Mutations in a minibinder against a DUF3168 domain-containing protein

The starting design was a helical minibinder of 93 residues, modelled against a DUF3168 domain-containing protein from Actinomycetes. All structures and binding effects described here were computed, and none was measured.

Target sequence: MSTAAVPLLTAIFARLSGSAALQARGVRVYDEVPETAVTPYVTLGDPSELPSDQHDAQGLDVDLDLHVWSRYRGYKEAAEIVALLHAELDRKPLPVDGFTNVSIAAGGARYMRDPDPELRHGVAPFRVWLTVDSTP

Starting design: MSRRTRRLLEFARELEREFRESPYPYELYRLYFYVRFFRRNFSPKRFRRILRLLRAYYKFYRGNPEFIRDFRRRFGRLLEKYLGIDPDEFFRR

Structure prediction before any mutation:
């Protein structure tokens, strides 16, 4: 069974890193955050993949959370960045190497405090559906 | 690699396992991320930061008895097993 984790994360990283809207806000996107990272930034969570029954093709159902870290007082900055993540990804075409019929949908947002009193944490869940490209 | 370093890395590996099984994936995400970073980038300073973070999360969620019960059970057990640290004393600080 093919796995989607690496090509999916690669596609999402490229889409978000190339976003003019995120760049305009100085938002960095990381799959591994350096110790010196400056807020605001986005981290890619770990994908969780499950096979999805399909009639004549192998599908994958993937859950992936994107995490927003902000030091703006209150949730305004985190929420605005989540909205940008939704705008870049929700129901947008997303080519993923080795897969077809790729769809991605936003699953809302969650905001919370952190033991660091200056941090604000936003979570943007996404669900991704992909079909394994069976062309030899 | 020294025996002490190996034991600290085993502790970190078990922390990561317990985080993946926790019912609080969002609440603990920053601690989880730092434990993964430490496993790849060992230093005694980073290990001490993990211990400080464990105390910080315990203190921060002290008003949530369900969270604290689960957190103490999972991570207090590992403190005792791998580090010989009394969880009651550790979290009292």
């Amino acid at each position: 069974m093919s796995t989607a984790a690496v090509p999916l994360l690669t596609a999402i990283f490229a889409r978000l890193s190339g976003s003019a809207a995120l760049q305009a806000r100085g938002v960095r996107v990381y799959d591994e955050v350096p110790e010196t990272a400056v807020t605001p930034y986005v981290t890619l969570g770990d994908p969780s993949e499950l096979p999805s029954d399909q009639h004549d093709a192998q599908g994958l159902d993937v859950d992936l959370d994107l995490h927003v870290w902000s030091r703006y007082r209150g949730y305004k900055e985190a929420a605005e960045i989540v909205a940008l993540l939704h705008a870049e990804l929700d129901r947008k075409p997303l080519p993923v190497d080795g897969f077809t019929n790729v769809s991605i949908a936003a699953g809302g947002a969650r905001y919370m405090r952190d033991p660091d009193p200056e941090l604000r944490h936003g979570v943007a869940p996404f669900r991704v559906w992909l079909t394994v490209d069976s062309t030899p | 690699m020294s025996r002490r370093t190996r034991r600290l890395l085993e502790f970190a590996r078990e922390l990561e396992r317990e985080f993946r099984e926790s019912p609080y994936p969002y609440e603990l995400y920053r601690l989880y991320f730092y434990v993964r970073f430490f496993r790849r980038n060992f230093s005694p300073k980073r290990f001490r930061r993990i211990l400080r973070l464990l105390r910080a999360y315990y203190k921060f969620y002290r008003g949530n008895p369900e969270f604290i019960r689960d957190f103490r059970r999972r991570f207090g057990r590992l403190l005792e097993k791998y580090l010989g640290i009394d969880p009651d004393e550790f979290f009292r600080r």

The binder laid its second helix across the target's strands and neighbouring loops. At one end, its Tyr26 and Glu27 met the strand bearing target Arg110, while its Tyr29 and Arg30 rested on target Trp69. Further along, binder Tyr32 and Arg36 engaged target Asp46, and binder Phe33 and Phe37 lay against the target loop from Glu32 to Glu35. The third helix reached that loop through Arg46 and met another, around target Pro115, through Tyr57 and Phe60. Each trial was built on, and compared with, the best design so far, called the template.

Trial 1. E27K+R36Y+F60K replaced Glu27 and Arg36, which formed salt bridges with target Arg110 and Asp46 respectively, and Phe60, which lay against target Arg113, Asp114 and Pro115. The prediction flagged a large loss of affinity. The variant could not be placed reliably on the target. Charge reversal beside Arg110, removal of the charge facing Asp46 and loss of an aromatic ring could each have contributed.

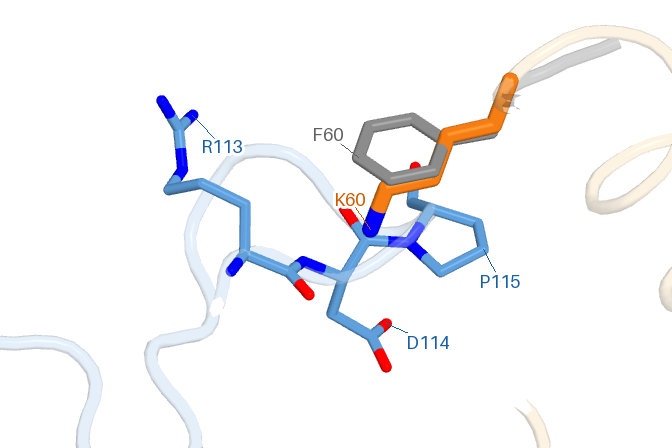
F60K near target Arg113, Asp114 and Pro115, overlaid on the earlier pose, with the old side chain in gray, the new one in orange and target residues in blue. Each close-up shows one of several predicted models, with close polar atoms joined by dashes; the description keeps to bonds found in a majority of the models.

Trial 2. Y29F+A56L+Y57W altered Tyr29, which rested on target His67 and Trp69, along with Ala56, which grazed target Pro115, and Tyr57, which sat against it. When these mutations were introduced, the predicted complex was much weaker, and no dependable binding pose emerged. Two larger side chains may have crowded Pro115, although the lost hydroxyl at position 29 could not be ruled out.

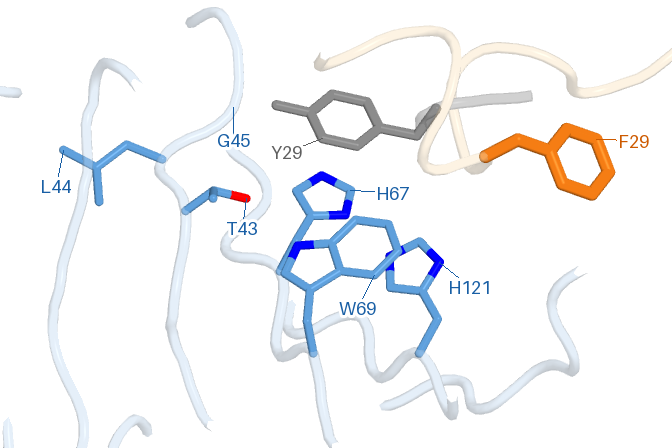
Y29F with target residues including Thr43, His67 and Trp69.

Trial 3. Y26D+F60L replaced Tyr26, which covered target Asp65, Arg110, Met112 and Val123, and Phe60 on the target's Pro115 loop. The binder with this pair was predicted to underperform the template by a wide margin. Asp26 formed a salt bridge with Arg110 and still touched Met112 and Val123, but lay near the like charge of Asp65. Leu60 kept the loop contacts, and binder Ala56 settled against Pro115. Either charge repulsion or the smaller side chain at position 60 might have been responsible.

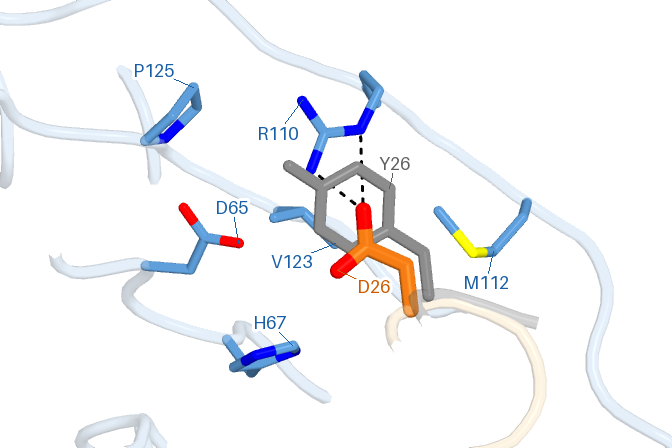
Y26D with target residues including Asp65, Arg110, Met112 and Val123.

Trial 4. K45R+F60L changed Lys45, a third-helix residue with no lasting target contact, and Phe60, which touched target Arg113 through Pro115. Predicted binding was far worse than that of the template, and the model gave no trustworthy pose. Because position 45 had contributed no stable contact, the leucine was the likelier cause.

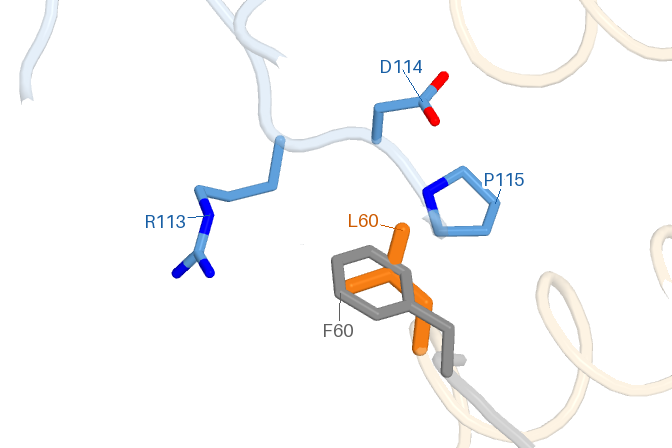
F60L beside target Arg113, Asp114 and Pro115.

Trial 5. K45R alone exchanged the same unengaged lysine for another positive residue. It yielded a binder expected to grip the target about as firmly as the template, and was not retained. Arg45 likewise found no stable partner, although binder Tyr26 gained a hydrogen bond to target Asp65. This pointed to F60L as the source of the loss in trial 4.

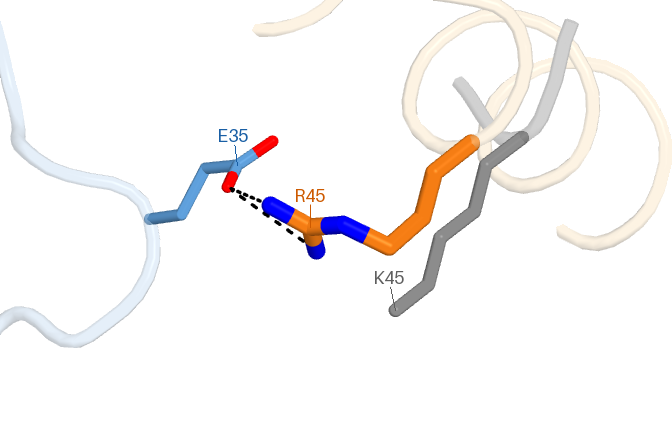
K45R shown with target Glu35.

Trial 6. E27S+R36Q+R46L neutralized Glu27, Arg36 and Arg46, which paired with target Arg110, Asp46 and Glu35, respectively. The calculation flagged a severe drop in affinity and produced no credible pose. Charge pairing probably helped position the binder, but the individual salt bridges could not be weighed separately.

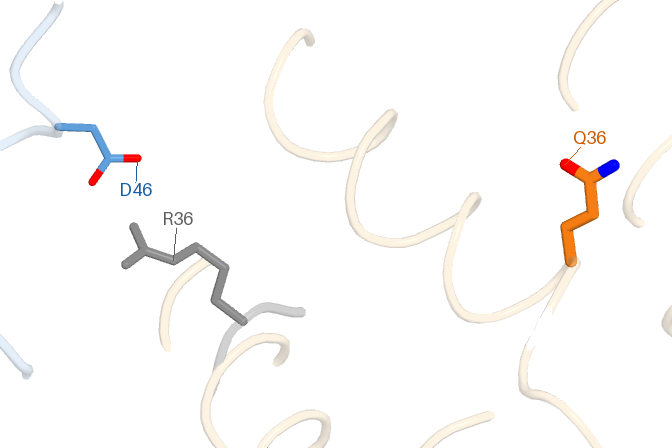
R36Q near target Asp46, overlaid on the earlier pose.

Trial 7. Y32K+F60L replaced Tyr32, which hydrogen-bonded to target Asp46, and Phe60 on the target's Pro115 loop. With both introduced, the modelled complex was weaker. Lys32 formed a salt bridge with Asp46, Leu60 stayed on the loop, and binder Ala56 again met Pro115. The new charge pair looked chemically favorable, so the leucine remained the main suspect.

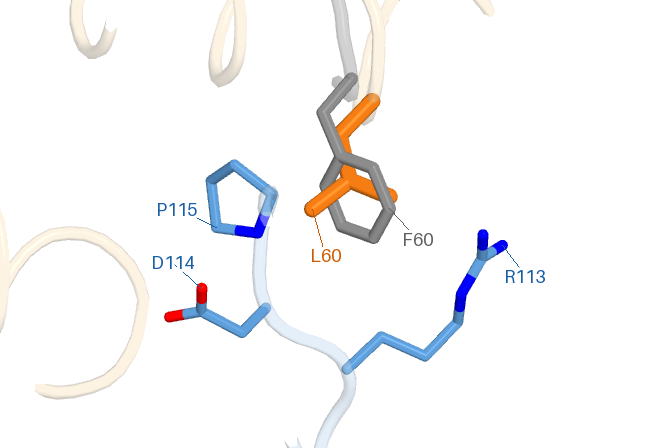
F60L with target Arg113, Asp114 and Pro115.

Trial 8. T5R+Y26D+F37Y changed Thr5, a first-helix residue without a persistent target contact, Tyr26, which lay over target Asp65, Arg110, Met112 and Val123, and Phe37, which rested on target Glu35. The resulting binder was predicted to outbind the template and replaced it. Arg5 remained unengaged, while Asp26 paired with Arg110 and kept Met112 and Val123, despite the nearby Asp65. Tyr37 touched target Pro34 as well as Glu35, and binder Tyr29 gained a hydrogen bond to the backbone of target Leu44. No single mutation could be credited, but aspartate was evidently acceptable at position 26.

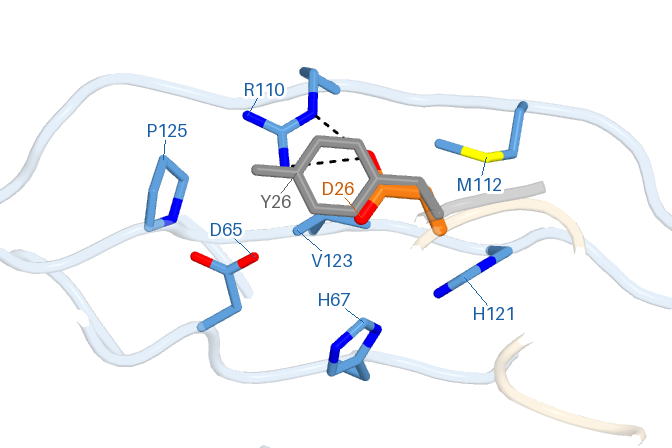
Y26D among target residues including Asp65, Arg110, Met112 and Val123.

Trial 9. Y29E replaced Tyr29, which now bonded to the backbone of target Leu44 and lay against target His67. Computed binding was on par with that of the template, which was kept. Glu29 lacked the backbone bond but touched both His67 and target Trp69. Its side chain was apparently long enough to stand in for the ring.

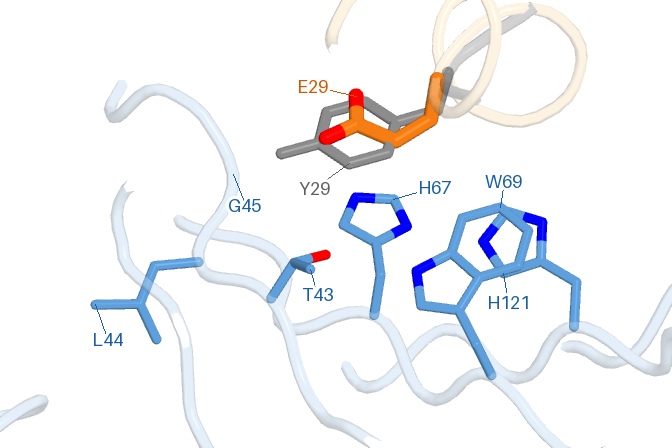
Y29E with target residues including Leu44, His67 and Trp69.

Trial 10. F60L was tested alone, replacing the ring that lay along target Arg113, Asp114 and Pro115. It yielded a binder predicted to hold the target far less firmly. Leu60 touched the same residues and binder Ala56 met Pro115, while binder Tyr29 lost its bond to target Leu44. The contacts alone did not explain so large an effect. A flat aromatic face may have fitted the proline and adjoining backbone better than a branched side chain did.

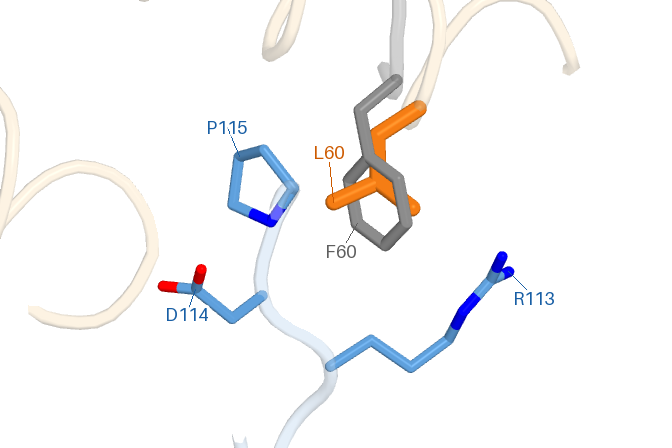
F60L against target Arg113, Asp114 and Pro115.

Trial 11. Y32K alone replaced Tyr32, which both hydrogen-bonded to and leaned on target Asp46. The prediction flagged essentially no change in affinity, and the template stood. Lys32 made a salt bridge with Asp46, and binder Tyr29 moved its hydrogen bond from target Leu44 to Thr43. The charge pair seemed an even trade for the tyrosine's contacts.

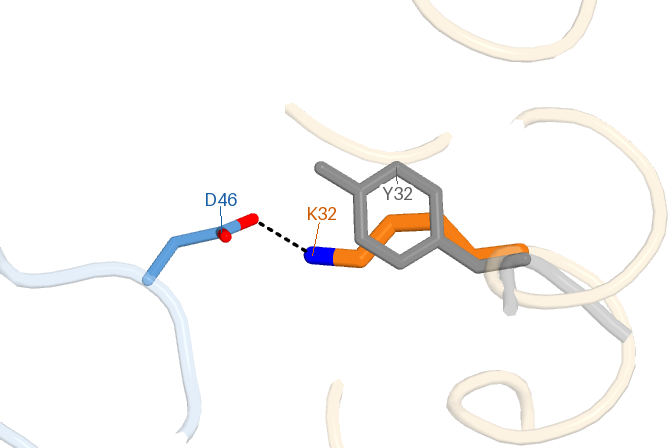
Y32K beside target Asp46.

Trial 12. F33L shortened Phe33, which pressed against target Glu32, Val33 and Thr43. When it was introduced, the predicted complex was tighter, and this variant became the template. Leu33 had no consistent target contact, so the contacts did not account for the gain. The ring may have been too bulky here, or leucine, a good helix former, may have steadied the second helix.

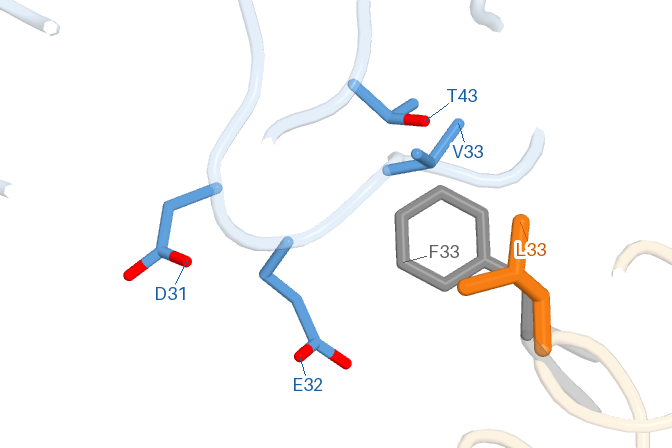
F33L with target Asp31, Glu32, Val33 and Thr43.

Trial 13. Y32K+F60L was applied to this template, removing Tyr32 from target Asp46 and Phe60 from the target's Pro115 loop. The binder was predicted to fall far short of the template. Lys32 paired with Asp46 and Leu60 kept the loop contacts. Binder Tyr29 and Ala56 gained contact with target Trp69 and Pro115, respectively, but binder Arg49 lost a salt bridge with target Glu35. Given trials 10 and 11, F60L was the probable cause.

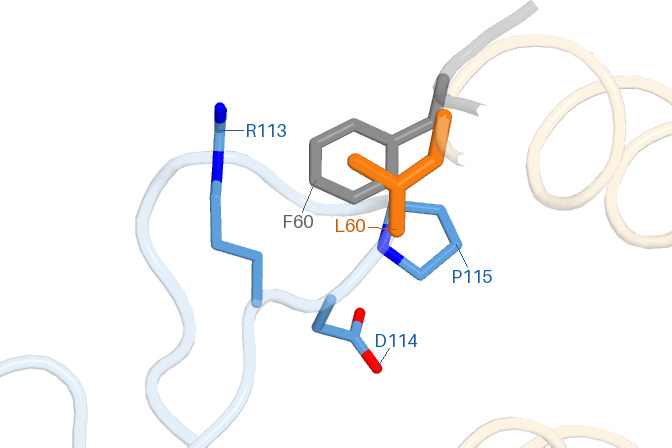
F60L near target Arg113, Asp114 and Pro115.

Trial 14. D26E+R46K+F60Y made conservative changes to Asp26 and Arg46, which paired with target Arg110 and Glu35, and to Phe60 on target Arg113 through Pro115. Modelled binding was much worse than that of the template. Glu26 kept the salt bridge and stayed close to target Asp65, and binder Arg40 came against target Glu32. However, Lys46 only brushed Glu35, and Tyr60 no longer touched Arg113. The shorter reach of lysine and the added hydroxyl were both plausible causes, though neither was isolated.

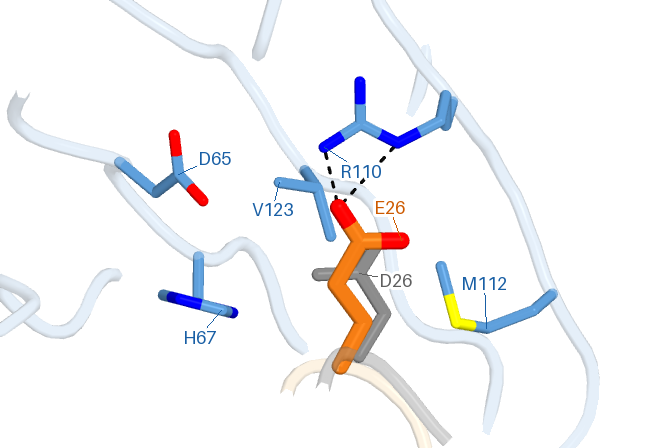
D26E with target residues including Asp65, Arg110, Met112 and Val123.

Trial 15. Y29E+Y32K replaced Tyr29, which lay on target His67, and Tyr32, which hydrogen-bonded to target Asp46. The pair yielded a binder predicted to grip the target more firmly, and it became the template. Glu29 touched His67 and target Trp69, and Lys32 formed a salt bridge with Asp46. Binder Leu33 now reached target Thr43, while binder Tyr34 lay against target Glu35 and hydrogen-bonded to it. Each mutation had been neutral alone, before F33L was present. The gain could therefore have reflected cooperation between them or with Leu33, perhaps because the slimmer helix face seated better.

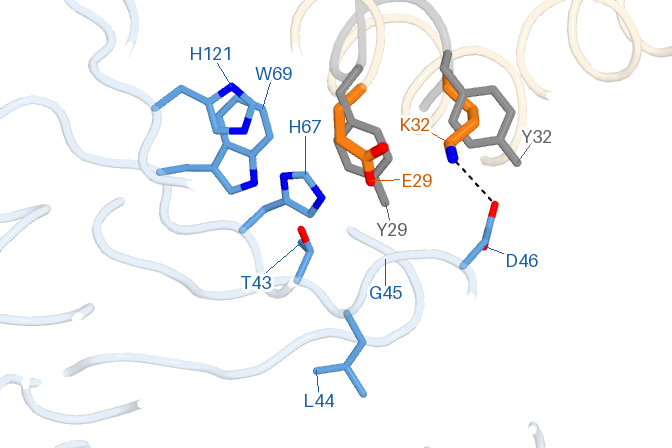
Y29E+Y32K with target residues including Thr43, Asp46, His67 and Trp69.

Trial 16. E29P+Y34E+Y37D replaced Glu29 on target His67 and Trp69, Tyr34 on target Glu35, and Tyr37 on target Glu32, Pro34 and Glu35. The model flagged a large affinity loss. The binder shifted, leaving Pro29 against target His121 and Glu34 without a stable partner. Asp37 touched Glu32 and bonded to the backbone of target Val33. Binder Leu33 moved onto His67 and Trp69, and binder Lys32 lost its salt bridge with target Asp46. Proline may have distorted the helix, and the new carboxylates were probably unwelcome beside an acidic loop.

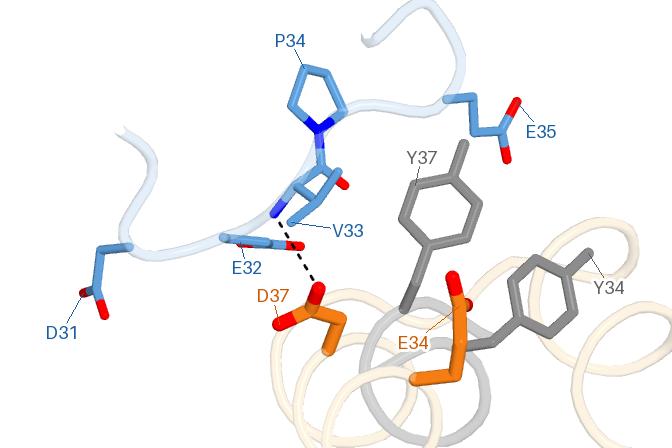
Y37D and Y34E with the target loop from Asp31 to Glu35.

Trial 17. F60L again removed the ring lying on target Arg113, Asp114 and Pro115, this time in the Glu29 and Lys32 background. With it introduced, the computed complex was weaker. Leu60 kept those contacts, and binder Leu33 and Ala56 met target Trp69 and Pro115, respectively, but binder Tyr34 let go of target Glu35. These distant changes suggested that the phenylalanine helped set how the whole binder sat.

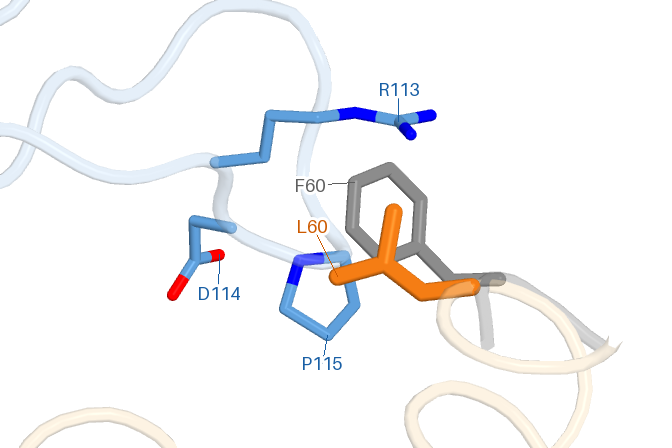
F60L alongside target Arg113, Asp114 and Pro115.

Trial 18. E29S shortened Glu29, which rested on target His67 and Trp69. The binder was predicted to underperform the template substantially. Ser29 touched only Trp69. Binder Arg36 and Tyr37 gained bonds to the target backbone, but the Lys32 salt bridge with target Asp46, the Tyr34 hydrogen bond to target Glu35 and the Asp26 contact with target Val123 were lost. Since tyrosine and glutamate had both served here, reaching His67 probably mattered more than charge.

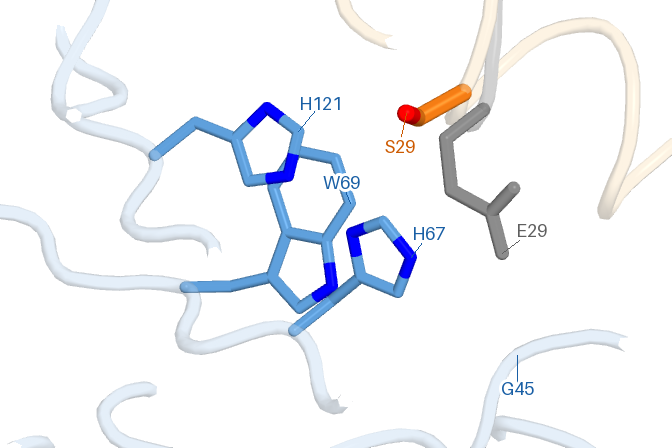
E29S with target Gly45, His67, Trp69 and His121.

Trial 19. R49F+A56V replaced Arg49, which formed a salt bridge with target Glu35, and Ala56, which just reached target Pro115. Predicted binding was far worse than that of the template, and no reliable pose was found. The lost charge pair, extra bulk beside Pro115, or both may have been responsible.

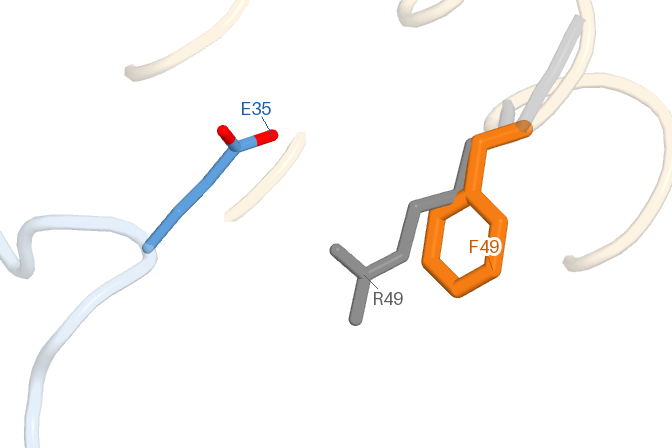
R49F near target Glu35, overlaid on the earlier pose.

The best design was that of trial 15, carrying T5R+Y26D+Y29E+Y32K+F33L+F37Y. It was predicted to bind far better than the starting design, and its interface was modelled with confidence.

Final design: MSRRRRRLLEFARELEREFRESPYPDELERLKLYVRYFRRNFSPKRFRRILRLLRAYYKFYRGNPEFIRDFRRRFGRLLEKYLGIDPDEFFRR

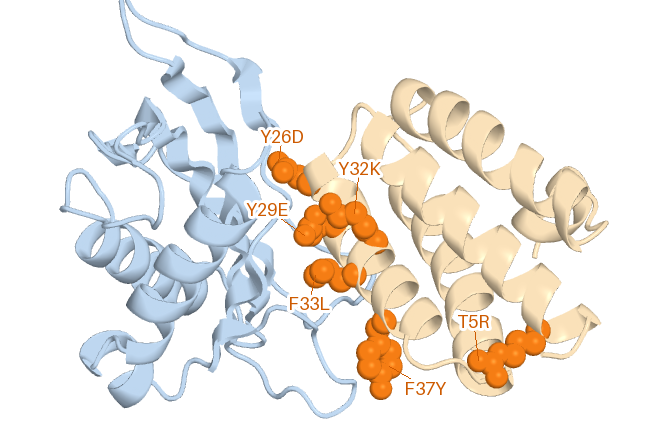
The final complex, with the target in pale blue, the binder in pale orange and side chains that differ from the start as orange spheres.

Overall, the predictions favored positive and polar side chains opposite the target's acidic residues. Binder Lys32 and Arg36 paired with target Asp46, Arg46 and Arg49 with target Glu35, and Arg30 with target Asp114 while also resting on Trp69 and Leu119. Binder Arg40 and Asn41 engaged target Glu32, and Tyr34 and Tyr37 lay along the same loop. Opposite target Arg110, the best design carried an aspartate at position 26, although its separate contribution was not established.

Elsewhere the predictions favored particular shapes. Position 29 needed a side chain long enough to reach target His67, with glutamate preferred in combination with Lys32 and Leu33. Position 33 did better with leucine than with phenylalanine. The target's Pro115 loop was best served by phenylalanine at position 60, with Tyr57 nearby.

The clearest substitutions to avoid were leucine at position 60 and serine at position 29. On weaker evidence, drawn only from combined mutations, the predictions also disfavored replacing the arginines that faced target Asp46 and Glu35, adding bulk at positions 56 and 57, placing acids at positions 34 and 37, and putting proline in the second helix.